The starting design was an 85-residue minibinder that lay with its first two helices against bacterial translation initiation factor IF-3. The structures and binding outcomes reported here were all computational predictions, not measurements.

Target: MTKKARINESIRVPEVRLIGADGSQVGIVPTEEAISQARESGLDLVEVAPDGKPPVCKIMDYGKYMYELSKKEKRARKRQHVVHLKEIQLKPKINDHDYLIKLKRARQFLERSHKVKVTVQFRGREMAHTEVGQRLLARMKDDLQEVGVLEQGGRMEGRRLVAIFSPKT

Starting binder: DEEDEEEDEEDDRRFGRWILEFVEETLKNILERYPNLAGEAVRFIAMKAYMTASYAFGEDSDMFREVYRRAKRIIRRVLREFLSR

Modelled complex:
């Protein structure tokens, strides 16, 4: 977990390199003066480069900055999920021809660095023989081993046996 | 997409908690460093709480009202503890 930046009165060094809210480089000033400048503008003094000599601080609205950062991280999570997960559905009694078609598609997705969600969909009476689906997933694991790894093994979710494969690259 | 609403609500509550922590920590640090500026510190942090919650949630939202109400309670508690010293 990334630590939060030191801000305002938590900045205890005697001097800082100050960057104004507009990006102007104010120069090296006493920390007390930098805090005062930020506060008079209703803003915050934020330590943006703690390793500097002296540390580099910028005047900004920290609340807005943190909110926009949280939104950026949320959008990144959603894009990654949508872009990288492809689905393949199988029937428990799939014949070899149809199986090879599904396998080829799964392999193509993995080769393009997508995750593959494999779902074996059971009908009512087929629920008495869910081991058939586990055997299909085991077969697919072996057949995909050159391009992918089983990230999440077969888990029953209602009438569906679900597995997720991740690309090796 | 439609199943994202629970995640969005959890993100909003998480940011609301961040605002409350920011308020408490900042006020305590100002009072520790500048004990003679308690009135100014309270006005500053109340404005920061209002502006941040308004920006994140909108002034007309239930989340804004709840977060700002709790922020004001924190400010009063911290100030009372400070003045009792």
């Amino acid at each position: 977990m990334t630590k939060k930046a030191r801000i305002n009165e938590s900045i205890r060094v005697p001097e800082v390199r100050l960057i104004g809210a507009d990006g102007s480089q104010v120069g090296i000033v006493p920390t007390e003066e930098a805090i005062s400048q930020a506060r008079e503008s209703g803003l915050d003094l934020v330590e943006v480069a703690p390793d500097g000599k002296p540390p580099v601080c910028k005047i900004m609205d920290y609340g807005k900055y943190m909110y926009e950062l949280s939104k950026k991280e949320k959008r990144a999570r959603k894009r990654q999920h949508v872009v990288h997960l492809k689905e393949i559905q199988l029937k428990p009694k799939i014949n070899d021809h149809d199986y090879l078609i599904k396998l080829k598609r799964a392999r193509q997705f993995l080769e393009r660095s997508h995750k593959v969600k494999v779902t074996v969909q059971f009908r009512g009476r087929e629920m008495a023989h869910t081991e058939v689906g586990q055997r299909l997933l085991a077969r697919m694991k072996d057949d995909l081993q050159e391009v992918g790894v089983l990230e999440q093994g077969g888990r029953m979710e209602g009438r569906r046996l679900v597995a997720i494969f991740s690309p090796k690259t | 997409d439609e199943e994202d609403e629970e995640e969005d609500e959890e993100d909003d509550r998480r940011f609301g908690r961040w605002i409350l922590e920011f308020v408490e920590e900042t006020l305590k640090n100002i009072l520790e460093r500048y004990p003679n500026l308690a009135g100014e510190a309270v006005r500053f942090i109340a404005m920061k709480a209002y502006m941040t919650a308004s920006y994140a949630f909108g002034e007309d939202s239930d989340m804004f009202r709840e977060v700002y109400r709790r922020a004001k309670r924190i400010i009063r508690r911290v100030l009372r503890e400070f003045l009792s010293r």

On binder helix 1, Phe15, Trp18 and Phe22 lined the target helix carrying Tyr62, Met66 and Tyr67. Binder helix 2 rested against that same helix and reached the target's Asp44 and Asp61. Each design was made from the parent sequence, meaning the best one up to that point, and its predicted binding was compared with that parent's.

## Design 1: Phe15

Valine in place of Phe15 was strongly disfavored by the calculation. The phenylalanine ring had rested on the target's Met66 and Tyr67, whose sulfur and aromatic ring make good partners for it. No reliable bound structure emerged with valine, which probably fell short of that surface and is also a poorer helix former.

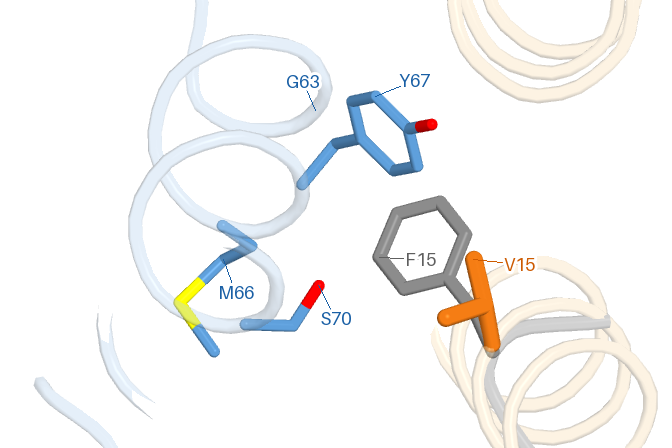
Valine (orange) in place of Phe15 (gray), overlaid on the parent pose, with target Gly63, Met66, Tyr67 and Ser70 in blue. Throughout, dashed lines are the polar contacts of just the one model drawn; the text follows the consensus of the predictions, so the two can differ.

## Design 2: Ile30 and Lys48

With methionine in place of Ile30 and phenylalanine in place of Lys48, the design was predicted to bind much more weakly. Ile30, on helix 1, had leaned on target Glu9. Lys48, on helix 2, had formed salt bridges with target Asp44 and Asp61 and a hydrogen bond to the target's Gly42 backbone. Phenylalanine can do neither, making it a plausible culprit, but the changes came together and the binder's placement was uncertain.

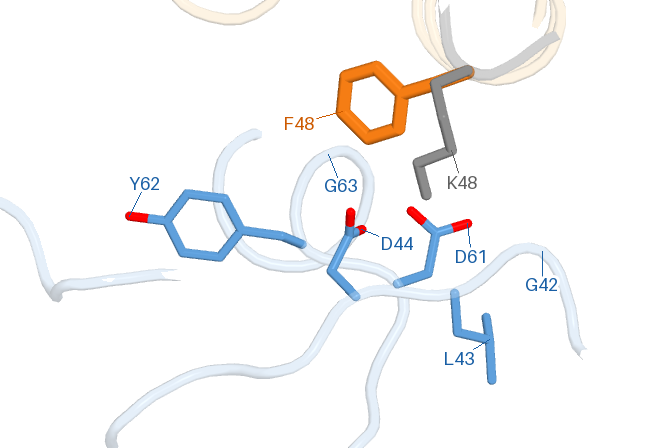
Phenylalanine in place of Lys48, overlaid on the parent pose near target Gly42, Asp44 and Asp61.

## Design 3: Glu21 and Tyr55

Aspartate in place of Glu21, plus glutamate in place of Tyr55, was expected to reduce affinity sharply. Glu21 had made no lasting contact, whereas Tyr55 on helix 2 had covered target Lys64, Tyr67 and Glu68, hydrogen-bonding to the last. The new complex could not be modelled with confidence. Losing the ring while bringing a negative charge toward target Glu68 seemed the likelier cause.

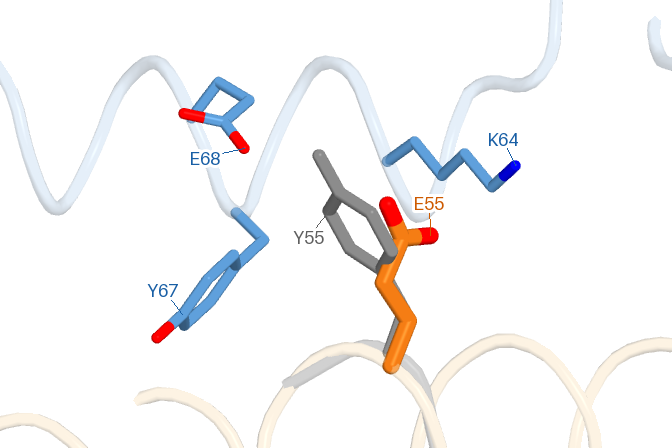
Glutamate in place of Tyr55, overlaid on the parent pose beside target Lys64, Tyr67 and Glu68.

## Design 4: Phe15 and Ala56

Combining leucine in place of Phe15 with glutamate in place of Ala56 was predicted to be highly deleterious. Both original residues had touched target Tyr67, and Ala56 on helix 2 had also hydrogen-bonded to it through the backbone. The missing ring or the larger, charged glutamate could have disturbed this spot, but there was no trustworthy structure to inspect.

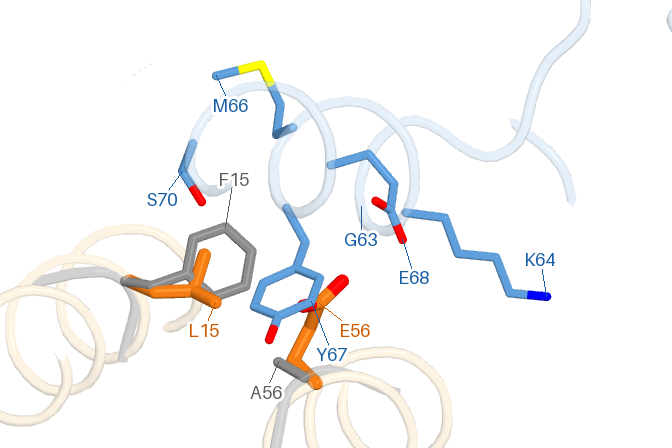
Leucine in place of Phe15 and glutamate in place of Ala56, overlaid on the parent pose around target Met66 and Tyr67.

## Design 5: Thr26

Alanine in place of Thr26 was predicted to be neutral and was not kept. This helix 1 threonine had only grazed the target's loop residues Ile7 and Asn8, and alanine made no steady contact. Apparently there had been little to lose.

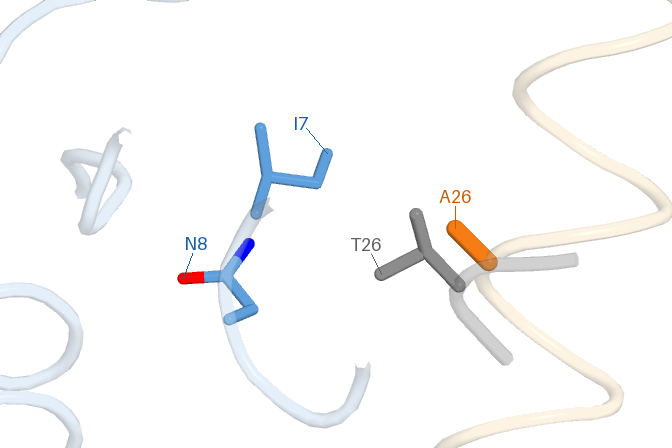
Alanine in place of Thr26, beside target Ile7 and Asn8.

## Design 6: Arg14 and Arg33

Tryptophan in place of Arg14 and isoleucine in place of Arg33, both on helix 1, were together predicted to diminish binding. Tryptophan removed a positive charge near target Arg77 but merely brushed target Ser70. Isoleucine still lay against target Glu9 but gave up the salt bridge to target Glu32. Elsewhere, binder Tyr34 lost its hydrogen bond to that same Glu32, and binder Asp8 its salt bridge to target Lys78. These losses may have outweighed any relief from repulsion.

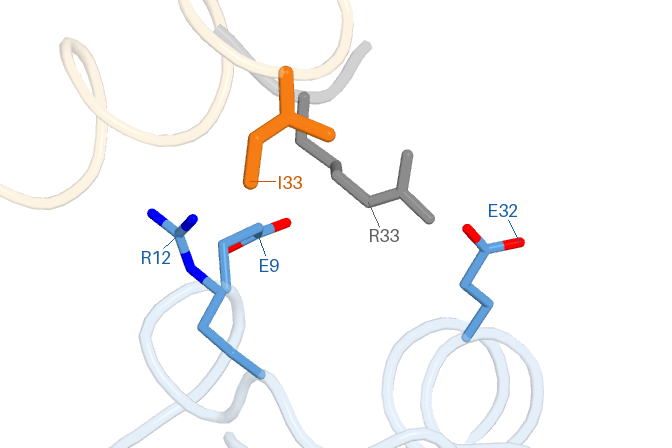
Isoleucine in place of Arg33, with target Glu9, Arg12 and Glu32.

## Design 7: Phe15

On its own, leucine in place of Phe15 was expected to reduce affinity greatly. No dependable pose replaced the original packing on target Met66 and Tyr67, so this half of design 4 sufficed for a large predicted loss. Because leucine is hydrophobic and suits helices, the shared problem with valine was probably the absence of a broad, flat ring.

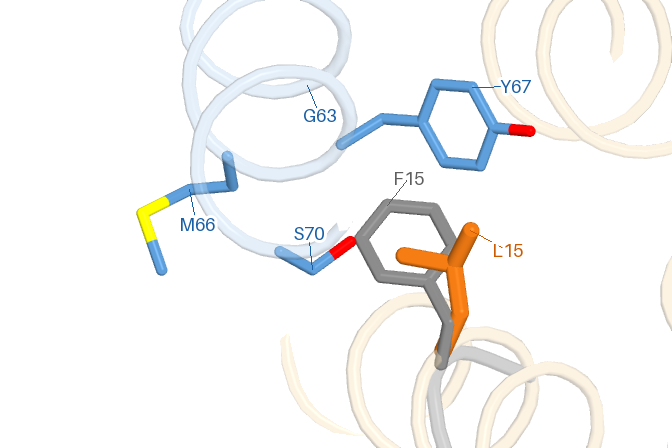
Leucine in place of Phe15, overlaid on the parent pose against target Met66 and Tyr67.

## Design 8: Phe44 and Thr52

Tyrosine in place of Phe44, paired with aspartate in place of Thr52, was heavily disfavored by the calculation. From helix 2, Phe44 had lain along target Arg39, and Thr52 against target Gly63. Glycine lets helices approach closely, so a carboxylate there might have been buried without a partner. The binding geometry became uncertain, however, and the added tyrosine hydroxyl could also have contributed.

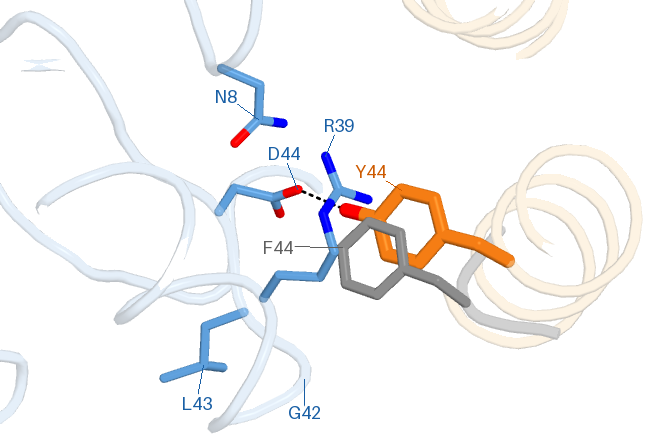
Tyrosine in place of Phe44, near target Arg39, Gly42 and Leu43.

## Design 9: Phe22 and Glu25

A design with leucine in place of Phe22 and glutamine in place of Glu25 was predicted to bind more weakly. Phe22 had spanned target Ile7 and Tyr62, while leucine hardly reached the former and lost the latter. Neither side chain at binder position 25 held on to the target, which pointed to the lost aromatic packing without proving it responsible.

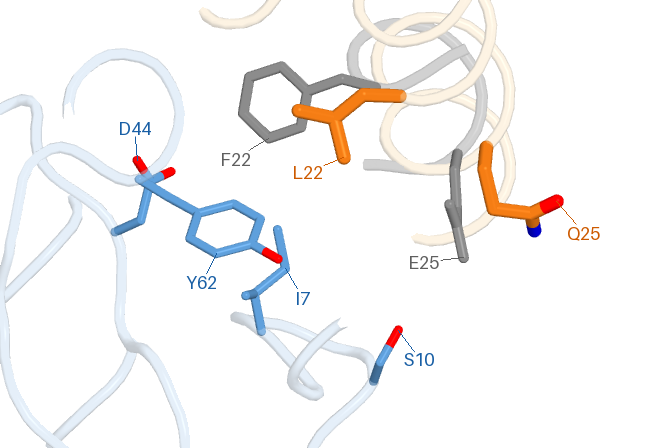
Leucine in place of Phe22 and glutamine in place of Glu25, with target Ile7, Ser10, Asp44 and Tyr62.

## Design 10: Arg14

Lysine in place of Arg14 left predicted affinity essentially unchanged and was not adopted. Arginine had sat near the like-charged target Arg77, and lysine found no regular partner. Any repulsion there was presumably minor.

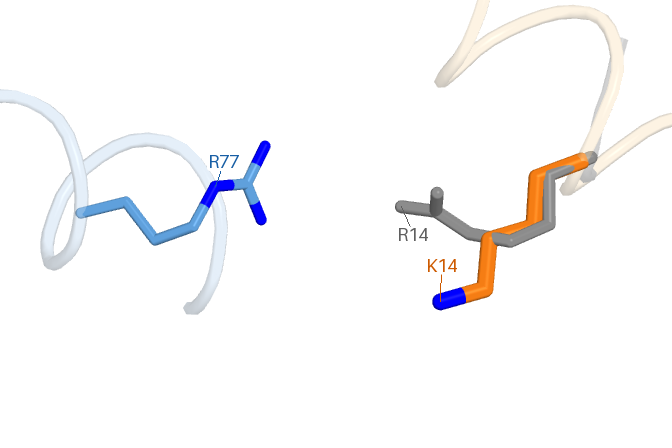
Lysine in place of Arg14, with target Arg77.

## Design 11: Phe22 and Tyr55

Methionine in place of Phe22, alongside threonine in place of Tyr55, was predicted to diminish binding severely. This took one ring off target Ile7 and Tyr62 and another off target Lys64, Tyr67 and Glu68, leaving no well-defined complex. A slender methionine and a short threonine probably could not cover the same surfaces, though their separate costs remained unknown.

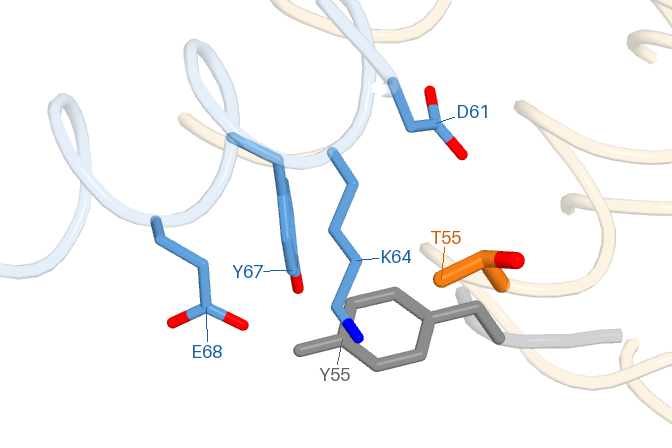
Threonine in place of Tyr55, near target Lys64, Tyr67 and Glu68.

## Design 12: Lys48

Valine in place of Lys48 was predicted to be strongly deleterious. It removed the amine that had engaged target Gly42, Asp44 and Asp61, and the binder could no longer be placed reliably. In line with design 2, this acidic patch appeared to need a positive hydrogen-bond donor. The starting design remained the parent sequence.

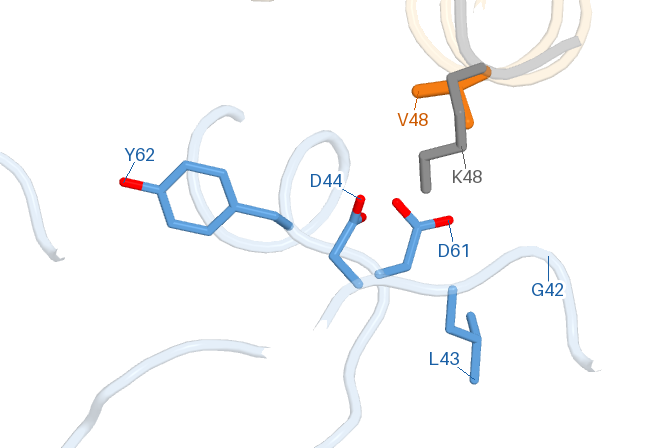
Valine in place of Lys48, overlaid on the parent pose by target Gly42, Asp44 and Asp61.

## Design 13: Ile30 and Met51

Methionine in place of Ile30, with arginine in place of Met51, was predicted to boost binding. Met51 on helix 2 had lacked a steady partner, but arginine formed a salt bridge to target Asp61 and hydrogen-bonded to the backbone of target Gly42. Binder position 30 meanwhile shifted its packing from target Glu9 to target Arg39. Another cation at the acidic patch plausibly helped, as might methionine's longer reach, but neither was tested alone. Both changes entered the parent sequence.

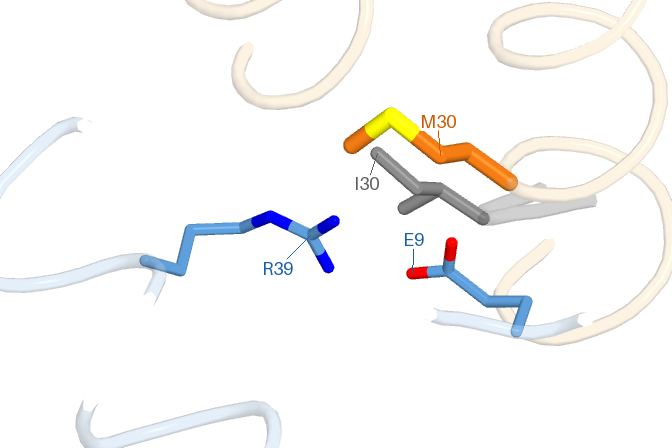
Methionine in place of Ile30, with target Glu9 and Arg39.

## Design 14: Arg33

Glutamate in place of Arg33 was neither favored nor disfavored by the calculation. In the new parent sequence, arginine had paired with target Glu32 and hydrogen-bonded to the target backbone at Glu9 and Ile11. Glutamate lost those links, stayed against target Glu9 and gained a salt bridge to target Arg12. The new pairing seemed to offset the losses, and Arg33 was retained.

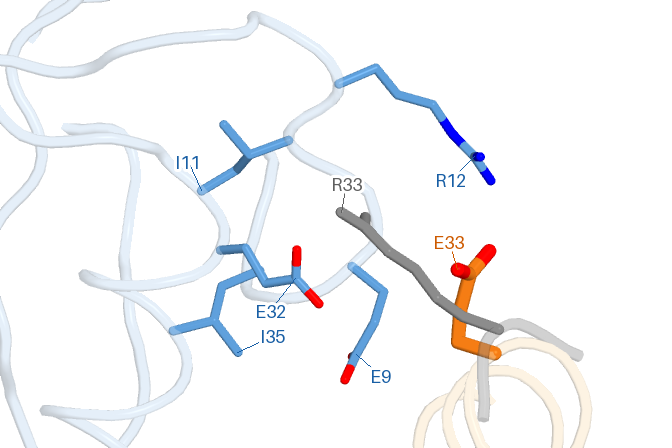
Glutamate in place of Arg33, among target Glu9, Ile11, Arg12 and Glu32.

## Design 15: Thr26

Glutamine in place of Thr26 was expected to enhance affinity. Where threonine had skimmed target Ile7, glutamine settled against it and hydrogen-bonded to target Asn8. Given the neutral prediction for alanine, the gain likely came from a side chain long enough to reach the loop with a polar tip. The change was kept.

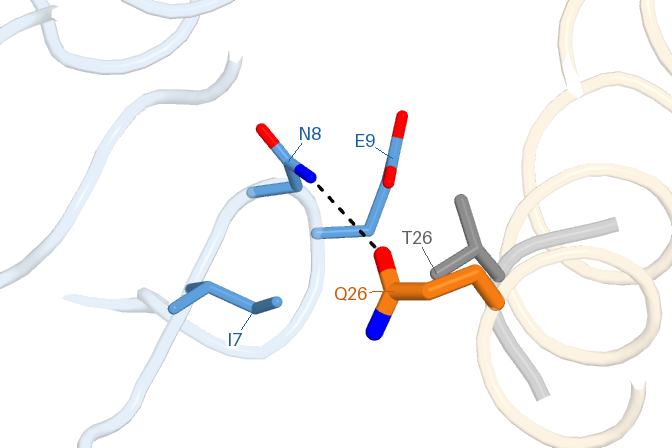
Glutamine in place of Thr26, beside target Ile7, Asn8 and Glu9.

## What the predictions favored

Design 15, carrying Gln26, Met30 and Arg51, was the best overall and was predicted to bind far more tightly than the starting design, with a confidently modelled interface.

Final binder: DEEDEEEDEEDDRRFGRWILEFVEEQLKNMLERYPNLAGEAVRFIAMKAYRTASYAFGEDSDMFREVYRRAKRIIRRVLREFLSR

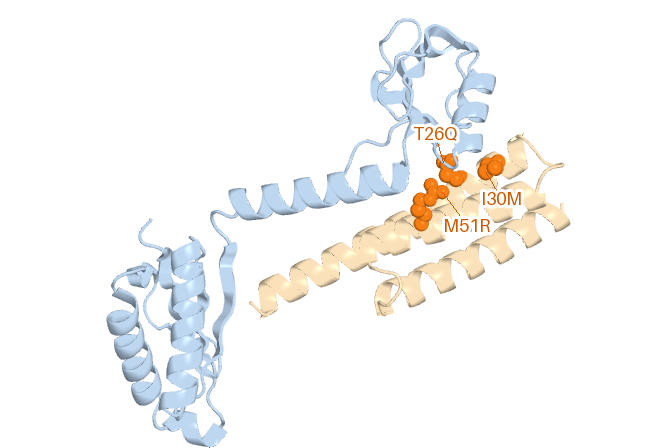
The final complex, with the target pale blue, the binder pale orange and the side chains that differ from the start as orange spheres.

The predictions favored a binder with aromatic rings along the target helix from Tyr62 to Glu68. The evidence was clearest for binder Phe15, while Phe22 and Tyr55 were changed only in combinations and Trp18 was never varied. Binder Thr52 and Ala56 sat against the same helix, where small, uncharged residues looked the safer choice.

Opposite target Asp44 and Asp61, the calculation preferred long, positive side chains, with binder Lys48 finally pairing with the former and Arg51 with the latter. It also favored glutamine at binder position 26 to reach target Ile7 and Asn8, while binder Met30 joined Phe44 against target Arg39. Binder position 14 tolerated lysine, and position 33 accepted either charge, each finding a salt bridge. On these predictions, the changes to avoid were trading interface rings for smaller side chains, making position 48 hydrophobic and, more tentatively, putting acids at positions 52, 55 or 56.